Designing a minibinder against a rhodanese-related sulfurtransferase

The target is a rhodanese-related sulfurtransferase from Saccharomycetales.

Target sequence: MYREKKSYSVLTESPEAKLYTYEDVKKLATNPESHPETVLVDVREPIEFSEGHIPGAINLPFKTSPGALELNEDDFLESFGFEKPSRDKELVFYCLGGVRSTAAEELARTFGYNKRGNYVGSYEDWVANENKK

Starting binder sequence: PSPAEREKAAVHQLIAILVKIVNVVENPGDIKRALEKLADYKKQLESIRAANLGSPKVVSLADWEERFLSEEAAKIQ

In silico complex, binder last:
């Protein structure tokens, strides 16, 4: 039996996002060299990001730049100052409380990012767990 | 409009509605329900991409937005 023929329906068959916990994200943040295939994406606004964020995250502000991942590589670099993640990477989204990250994950699916994660507890959960120390 | 222009317009409409959803929804449970109501629009976008022309049915963003916002407002009342 041959492989299934490629069709445009492949874009509609993307897996649902993987749900990340604090422990999952902590591993990414503390061992970035062990996870070069995964990018942690903070979709909060720049002010929120500058006041504190998960180590290693890039900032793609959902409310001011919701179409960031539609940009070609050159325009993305010009707009954000870092390289656009390649489409074979896993993008793990978080925000403050899980609403924006859930919307951002859906939008990334539309732009061809088929490997996606969502840390629904987001920065609120991160801070709560980090402060238990 | 060309098929590429139709796709771009449909994507920009999806972007706009998602931004409005996050401004109305206050918790993760509600965002999941809102995204489920987008299912018909997402299927429409997929049909545009698959066919490049002549979508089976186009649900305008304005019509969807009006329905969604009316339903959320009714829950508040």
């Amino acid at each position: 039996m041959y492989r299934e023929k490629k069709s445009y329906s492949v874009l509609t068959e993307s897996p649902e996002a993987k749900l990340y916990t604090y422990e999952d994200v902590k591993k990414l943040a503390t061992n970035p060299e062990s996870h070069p295939e995964t990018v942690l994406v903070d979709v909060r606004e720049p002010i929120e990001f500058s006041e504190g964020h998960i180590p290693g995250a890039i900032n793609l502000p959902f409310k001011t730049s919701p179409g960031a991942l539609e940009l070609n590589e050159d325009d993305f670099l010009e707009s954000f100052g870092f390289e656009k993640p390649s489409r074979d990477k896993e993008l793990v989204f978080y925000c403050l409380g899980g609403v924006r990250s859930t919307a951002a994950e859906e939008l990334a699916r539309t732009f061809g990012y088929n490997k996606r994660g969502n840390y629904v507890g987001s920065y609120e959960d991160w801070v709560a767990n980090e402060n238990k120390k | 409009p060309s098929p590429a222009e139709r796709e771009k317009a449909a994507v920009h409409q999806l972007i706009a509605i998602l931004v409005k959803i996050v401004n109305v929804v206050e918790n993760p449970g509600d965002i999941k329900r809102a995204l489920e109501k987008l299912a018909d629009y997402k299927k429409q976008l997929e049909s545009i991409r698959a066919a490049n022309l002549g979508s089976p049915k186009v649900v305008s963003l304005a019509d969807w937005e009006e329905r969604f916002l009316s339903e959320e407002a009714a829950k508040i009342q």

All structures and binding effects described here are predicted by computer, not measured in a laboratory.

Is the binder's V22A variant predicted to retain, exceed or fall short of the binding of the starting design?

Result: It falls short. In the starting design, V22 on the binder's first helix nestles against target F62, V99 and R100. With alanine there, the binder cannot be placed on the target with confidence, so its new contacts are unknown. A likely reading is that a lone methyl group cannot fill the largely hydrophobic space that valine occupies. V22 stays.

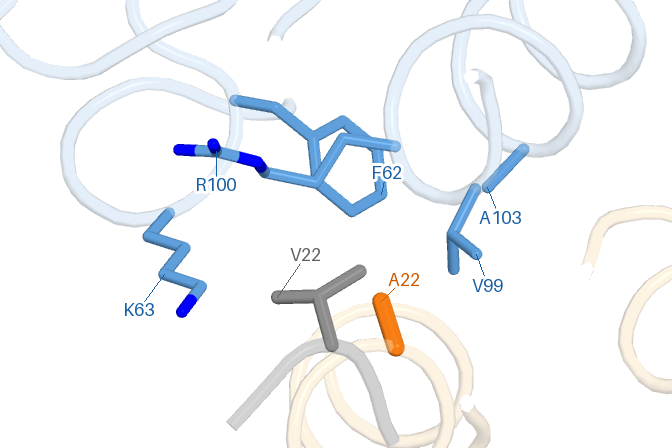
The V22A edit beside target F62, V99 and R100, with the old side chain in gray, the new one in orange and target residues in blue. These views use one predicted model apiece and draw its polar contacts as dashes; the discussion ignores those that don't recur across predictions.

Is E46K expected to strengthen or weaken the complex with the target?

Result: It weakens the modelled complex relative to the starting design. E46, on the binder's second helix, has no consistent partner on the target in that design, yet reversing its charge leaves no reliable bound arrangement. The contacts do not explain the loss, and the edit is dropped.

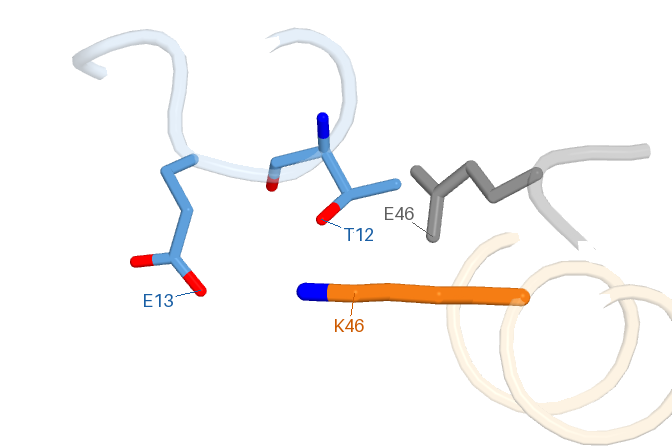
The E46K variant laid onto the earlier design's pose, with target T12 and E13.

Evaluate A50L: is it predicted to give a better binder, a worse binder or an equivalent one?

Result: Equivalent to the starting design. Neither alanine nor leucine at this second-helix position engages the target steadily, so the added hydrophobic bulk seems to have nothing to act on. Elsewhere, binder V25 loses touch with target V99 at no evident cost. The edit is not kept.

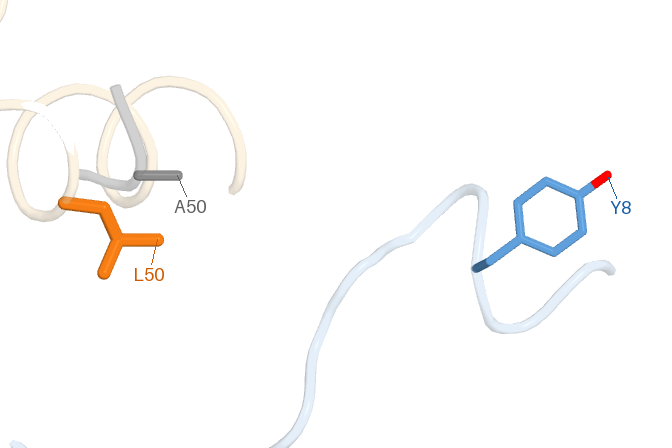
The A50L edit, shown with target Y8.

Does V11I weaken predicted binding?

Result: No, predicted binding looks unaffected. V11 on the binder's first helix leans on target F111, and isoleucine does the same. Both are branched hydrophobic side chains suited to an aromatic neighbor, and the extra carbon finds no new partner. The starting design remains the best design so far.

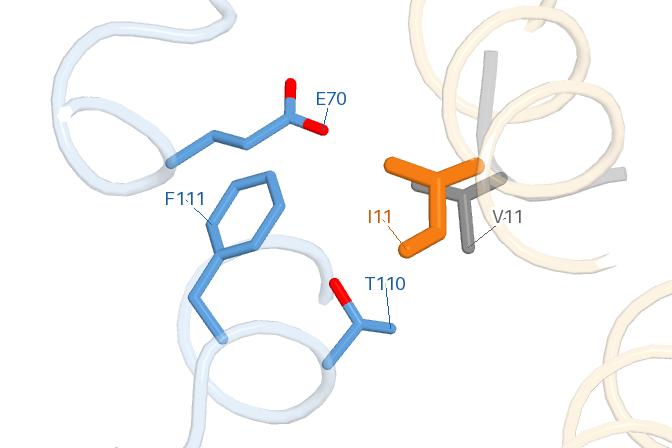
The V11I edit near target E70, T110 and F111.

Is the N23S variant a stronger binder in the predictions?

Result: No, it is predicted to bind about as well as the starting design. N23 on the binder's first helix forms a hydrogen bond with target K63, whereas the shorter serine holds no lasting contact. That bond appears to be worth little here, perhaps because water can satisfy the same polar groups. N23 stays.

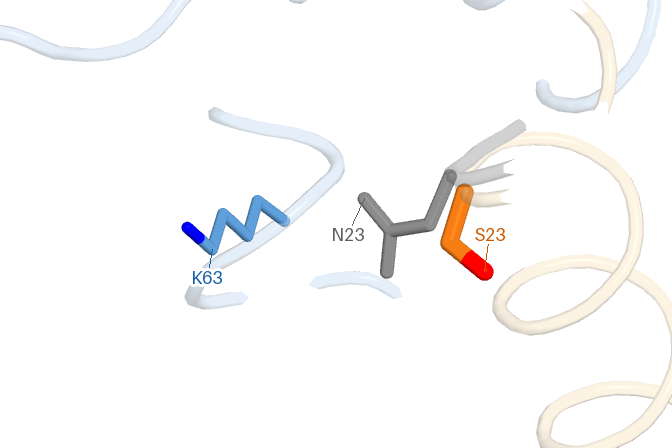
The N23S edit, shown with target K63.

Where does the I31T variant stand relative to the best design so far in predicted binding?

Result: Ahead of it. I31 on the binder's second helix lies against target V99 and T102. The smaller, more polar threonine sits against target G97 instead, and the binder shifts on the target. Binder V11 now reaches target T110, binder L18 meets target E106, and binder E26 gains a salt bridge to target K63. In exchange, binder V22, V25 and P28 give up their contacts with target R100, V99 and G98, respectively. The gain may come from this repositioning more than from the threonine's own contact. I31T is carried forward as the best design so far.

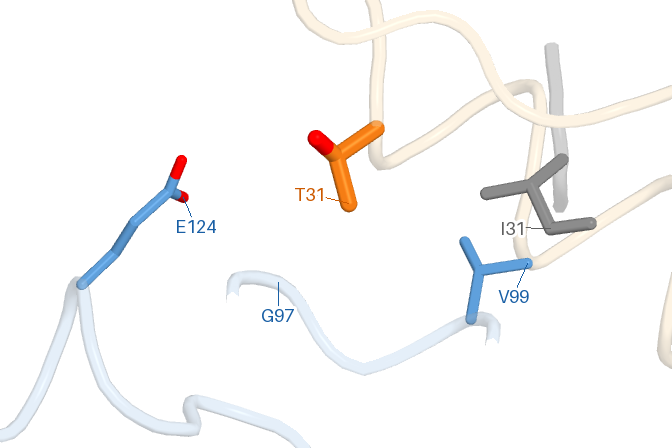
The I31T edit with target G97, V99 and E124, the old binder laid onto the new pose.

Does adding E26W give a variant that retains, exceeds or falls short of the predicted binding of the I31T design?

Result: It falls short. E26 on the binder's first helix forms salt bridges with target K63 and R100 while resting against target V99 and R100. Tryptophan keeps only a packing contact with that arginine. Its large, neutral ring apparently cannot make up for the loss of a carboxylate between positive side chains. E26 stays.

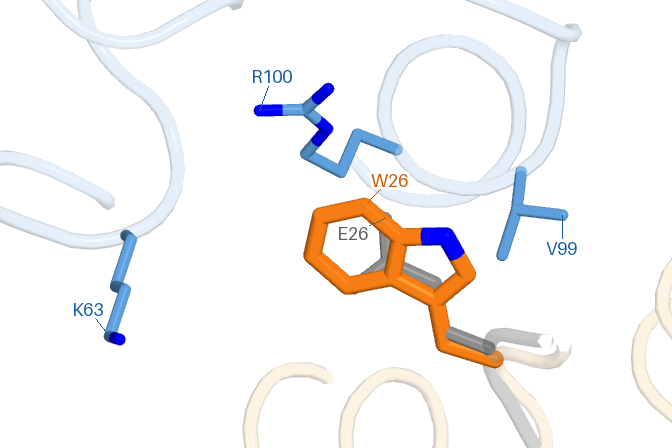
The E26W edit beside target K63, V99 and R100.

Does E46T strengthen or weaken the modelled complex?

Result: It weakens it. In the I31T design's shifted pose, binder E46 forms a salt bridge with target R109, though it also lies near the like charge of target E106. Threonine removes both the attraction and the repulsion, and only grazes the arginine. New contacts appear elsewhere: binder E7 hydrogen bonds to target S9, and binder L18 and L45 meet target A103 and E106, respectively. The lost salt bridge may outweigh these gains, although it cannot explain why E46K does worse in a pose that lacks the bridge. E46 stays.

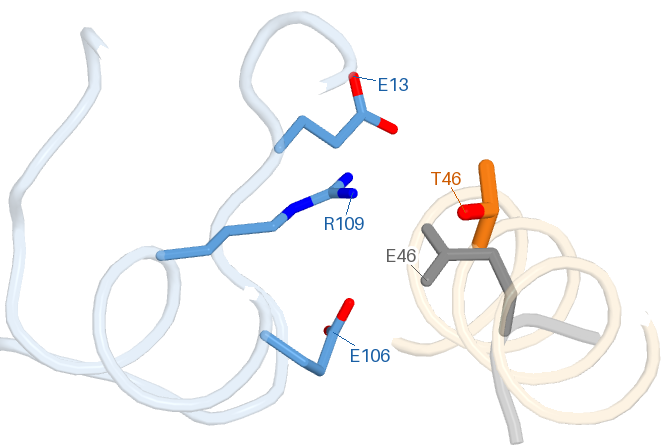
The E46T edit near target E13, E106 and R109.

Evaluate E26D: does it give a better, worse or equivalent predicted binder?

Result: A worse one than the I31T design. Aspartate keeps the negative charge but is one carbon shorter. It still touches target V99, but the salt bridges to target K63 and R100 disappear. Elsewhere, binder E7 gains hydrogen bonds to target S9 and the backbone of target V10, binder A34 meets target V99, and binder K42 leaves target T102. Together with E26W, this suggests that the position needs both glutamate's charge and its reach. The edit is dropped.

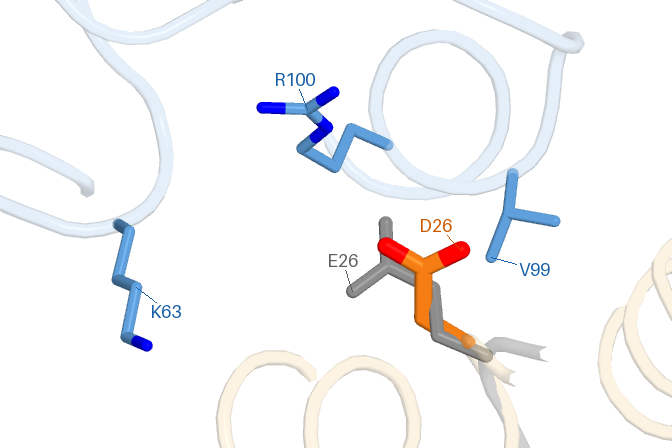
The E26D edit beside target K63, V99 and R100.

Is L14Q expected to weaken binding?

Result: No, predicted binding is about that of the I31T design. L14 on the binder's first helix rests on target L107 and T110. Glutamine still touches target L107, adds target V10, and forms a hydrogen bond with target T110. Nearby contacts rearrange: binder L18 gains target A103, binder V22 trades target V99 for R100, binder T31 trades target G97 for V99, and binder E26 loses target V99. The polar bond and new packing plausibly balance what is lost. The edit is not carried forward.

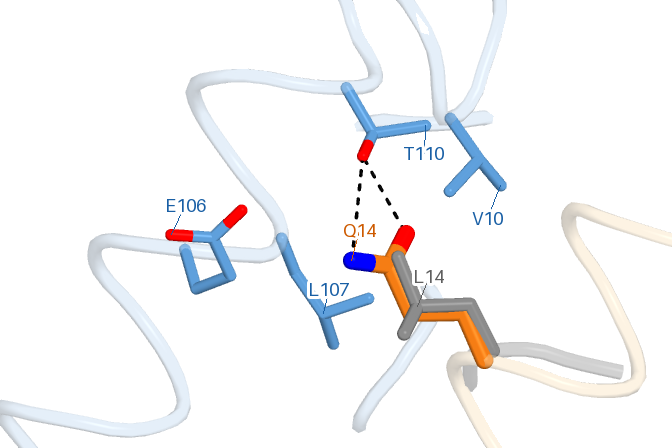
The L14Q edit among target V10, E106, L107 and T110.

Is the L53F variant predicted to be a stronger binder?

Result: No, it is computed to be weaker than the I31T design. L53 lies in a binder loop and touches target L11, as does the phenylalanine that replaces it. The rigid ring may fit less comfortably, but the unchanged contact offers no clear explanation. L53 stays.

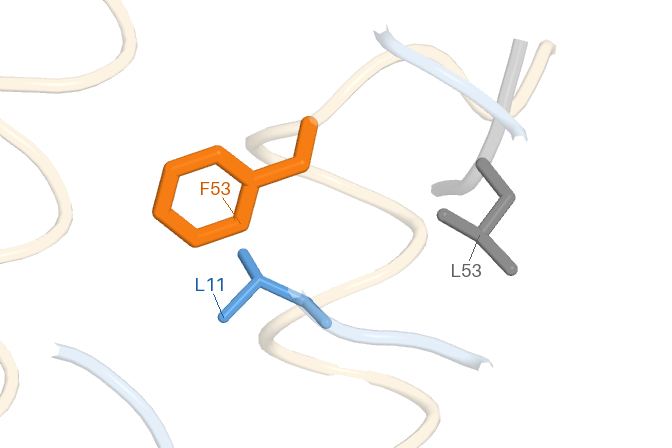
The L53F edit with target L11, the old binder laid onto the new pose.

Where do the predictions place the L35R variant relative to the best design so far?

Result: Behind it. L35 on the binder's second helix sits against target G98 and V99. Arginine keeps those partners, extends to target V120, and donates a hydrogen bond to the backbone of target G97. Extra contacts need not be an advantage: drawing a charged group out of water onto this mostly nonpolar patch may cost more than the hydrogen bond returns. L35 stays.

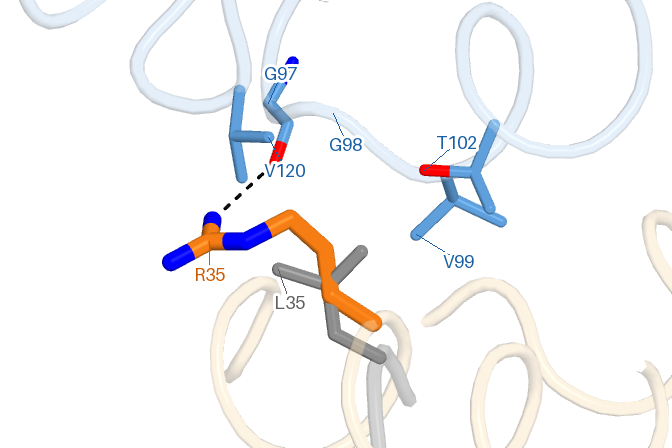
The L35R edit near target G97, G98, V99 and V120.

Is the V11Y variant expected to retain, exceed or fall short of the binding of the I31T design?

Result: It falls short. Binder V11 contacts target T110 and F111. Tyrosine keeps both and also presses against target E70. Since isoleucine is tolerated here in the starting design, the site may accept a small increase in size but not a bulky ring with a polar tip. V11 stays.

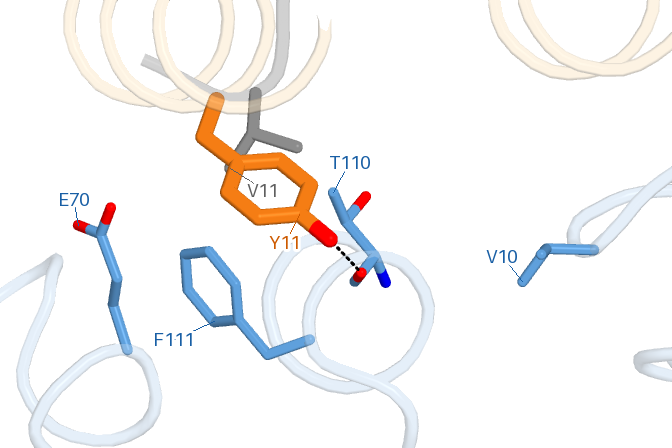
The V11Y edit among target V10, E70, T110 and F111.

Does I15T strengthen or weaken the predicted complex?

Result: It strengthens the predicted complex by a large margin over the I31T design. I15 on the binder's first helix touches target P66, L107 and F111. Threonine keeps the proline and leucine, lets go of the phenylalanine, and the binder shifts again. Binder L18 gains target A103, binder N23 settles against target K63, and K57 on the binder's third helix reaches target T110. Meanwhile, binder V11 leaves target T110, and binder L14 leaves target L107 and T110.

Threonine is branched like isoleucine but smaller, which may let the helices seat more favorably. No hydrogen bond from its hydroxyl to the target is seen, so the new fit is a likelier cause than polarity. I15T is carried forward, making I15T/I31T the best design so far.

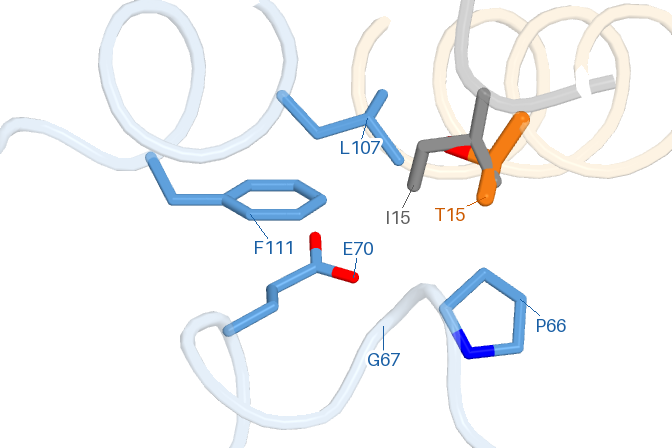
The I15T edit near target P66, L107 and F111.

Evaluate V59I: is the expected binder better, worse or equivalent?

Result: Equivalent to the I15T/I31T design. V59 is on the binder's third helix, and neither it nor isoleucine maintains contact with the target. A conservative edit away from the contact surface presumably changes little, and it is not kept.

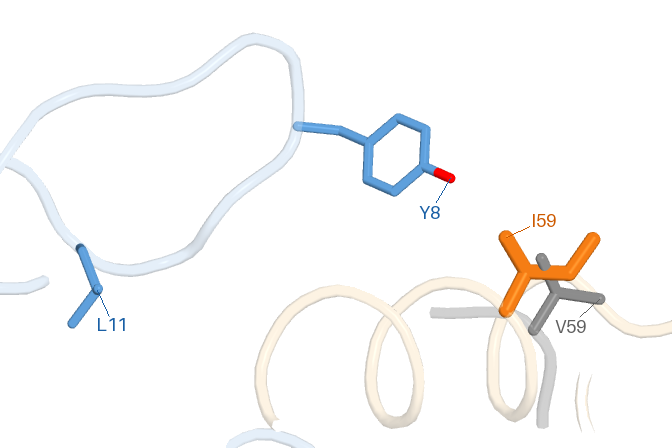
The V59I edit, shown with target Y8 and L11.

Does F68L weaken computed binding?

Result: Yes, it does, compared with the I15T/I31T design. F68 on the binder's third helix lays its ring against target T102. Leucine loses that contact and merely brushes target L11, and the binder moves on the target. The broad aromatic side chain may help hold this helix in place in a way that the smaller leucine cannot. F68 stays.

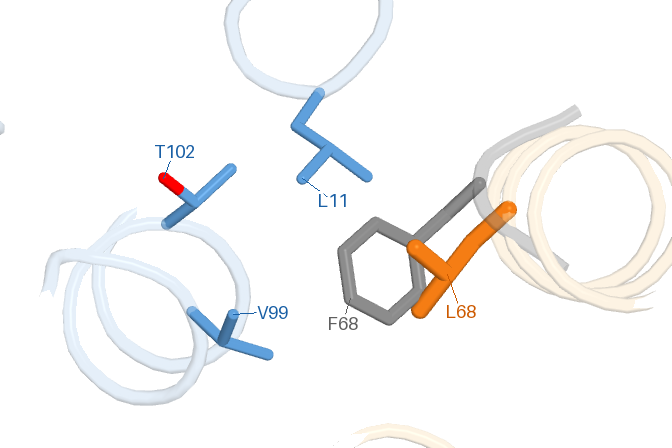
The F68L edit near target L11, V99 and T102.

Is the W64D variant expected to be a stronger binder?

Result: No, it is predicted to be weaker than the best design so far. W64 on the binder's third helix covers target T102, A103 and E106 and hydrogen bonds to that glutamate. Aspartate exchanges all of this for a salt bridge with target R109. Binder L18 and F68 pick up target F62 and A103, respectively, while binder N23 no longer lies against target K63. The new charge pair apparently cannot replace tryptophan's combination of a wide surface and a hydrogen bond donor. W64 stays.

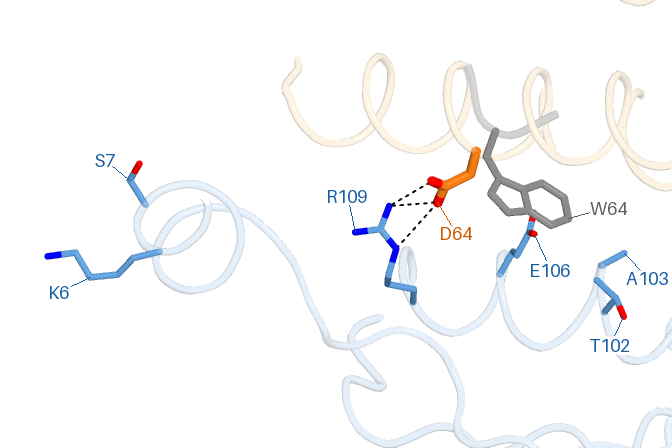
The W64D edit among target T102, A103, E106 and R109.

The best design overall is I15T/I31T, which is predicted to bind far better than the starting design and has a confidently modelled interface.

Final binder sequence: PSPAEREKAAVHQLTAILVKIVNVVENPGDTKRALEKLADYKKQLESIRAANLGSPKVVSLADWEERFLSEEAAKIQ

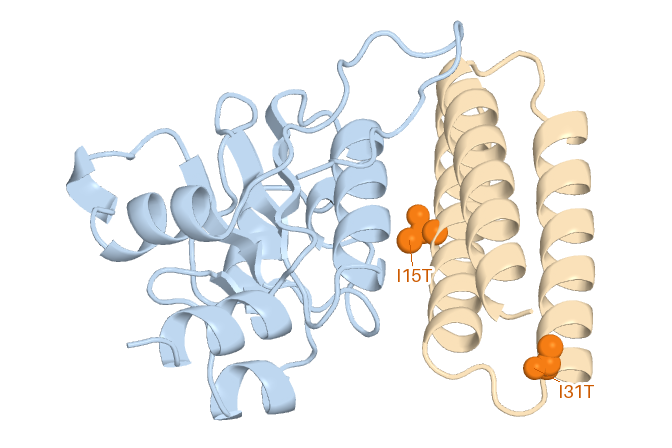
The whole final complex, with the target in pale blue, the binder in pale orange and the side chains changed by I15T/I31T as orange spheres.

The predictions favor a binder that meets this target with its first and third helices. On the first helix, modest hydrophobic side chains at binder V11, L18, V19 and V22 cover the surface formed by target F62, P66, V99, A103, L107 and F111. Threonine is preferred to isoleucine at binder positions 15 and 31, probably through how the binder seats, since T31 is not among the final contacts. Binder position 26 favors glutamate, which is long enough to pair with target K63 and R100. Binder H12 and N23 add hydrogen bonds to target E70 and K63, respectively, though the first is untested and the second appears dispensable in the starting design.

On the third helix, the predictions favor large aromatic side chains: binder W64 over target T102, A103 and E106, and binder F68 on target T102. Binder K57, S60 and L61 also meet target T110, R109 and L107, respectively, but no edit probes them.

The binder edits to avoid, by these predictions, are shrinking V22, shortening or neutralizing E26, giving up the rings of W64 or F68, and introducing tyrosine at 11. Arginine at 35, phenylalanine at 53 and replacements of E46 also do worse in the earlier poses where they are tried. Adding bulk or contacts is no guarantee of a gain, and both predicted improvements come from a smaller side chain accompanied by a shift in how the binder sits.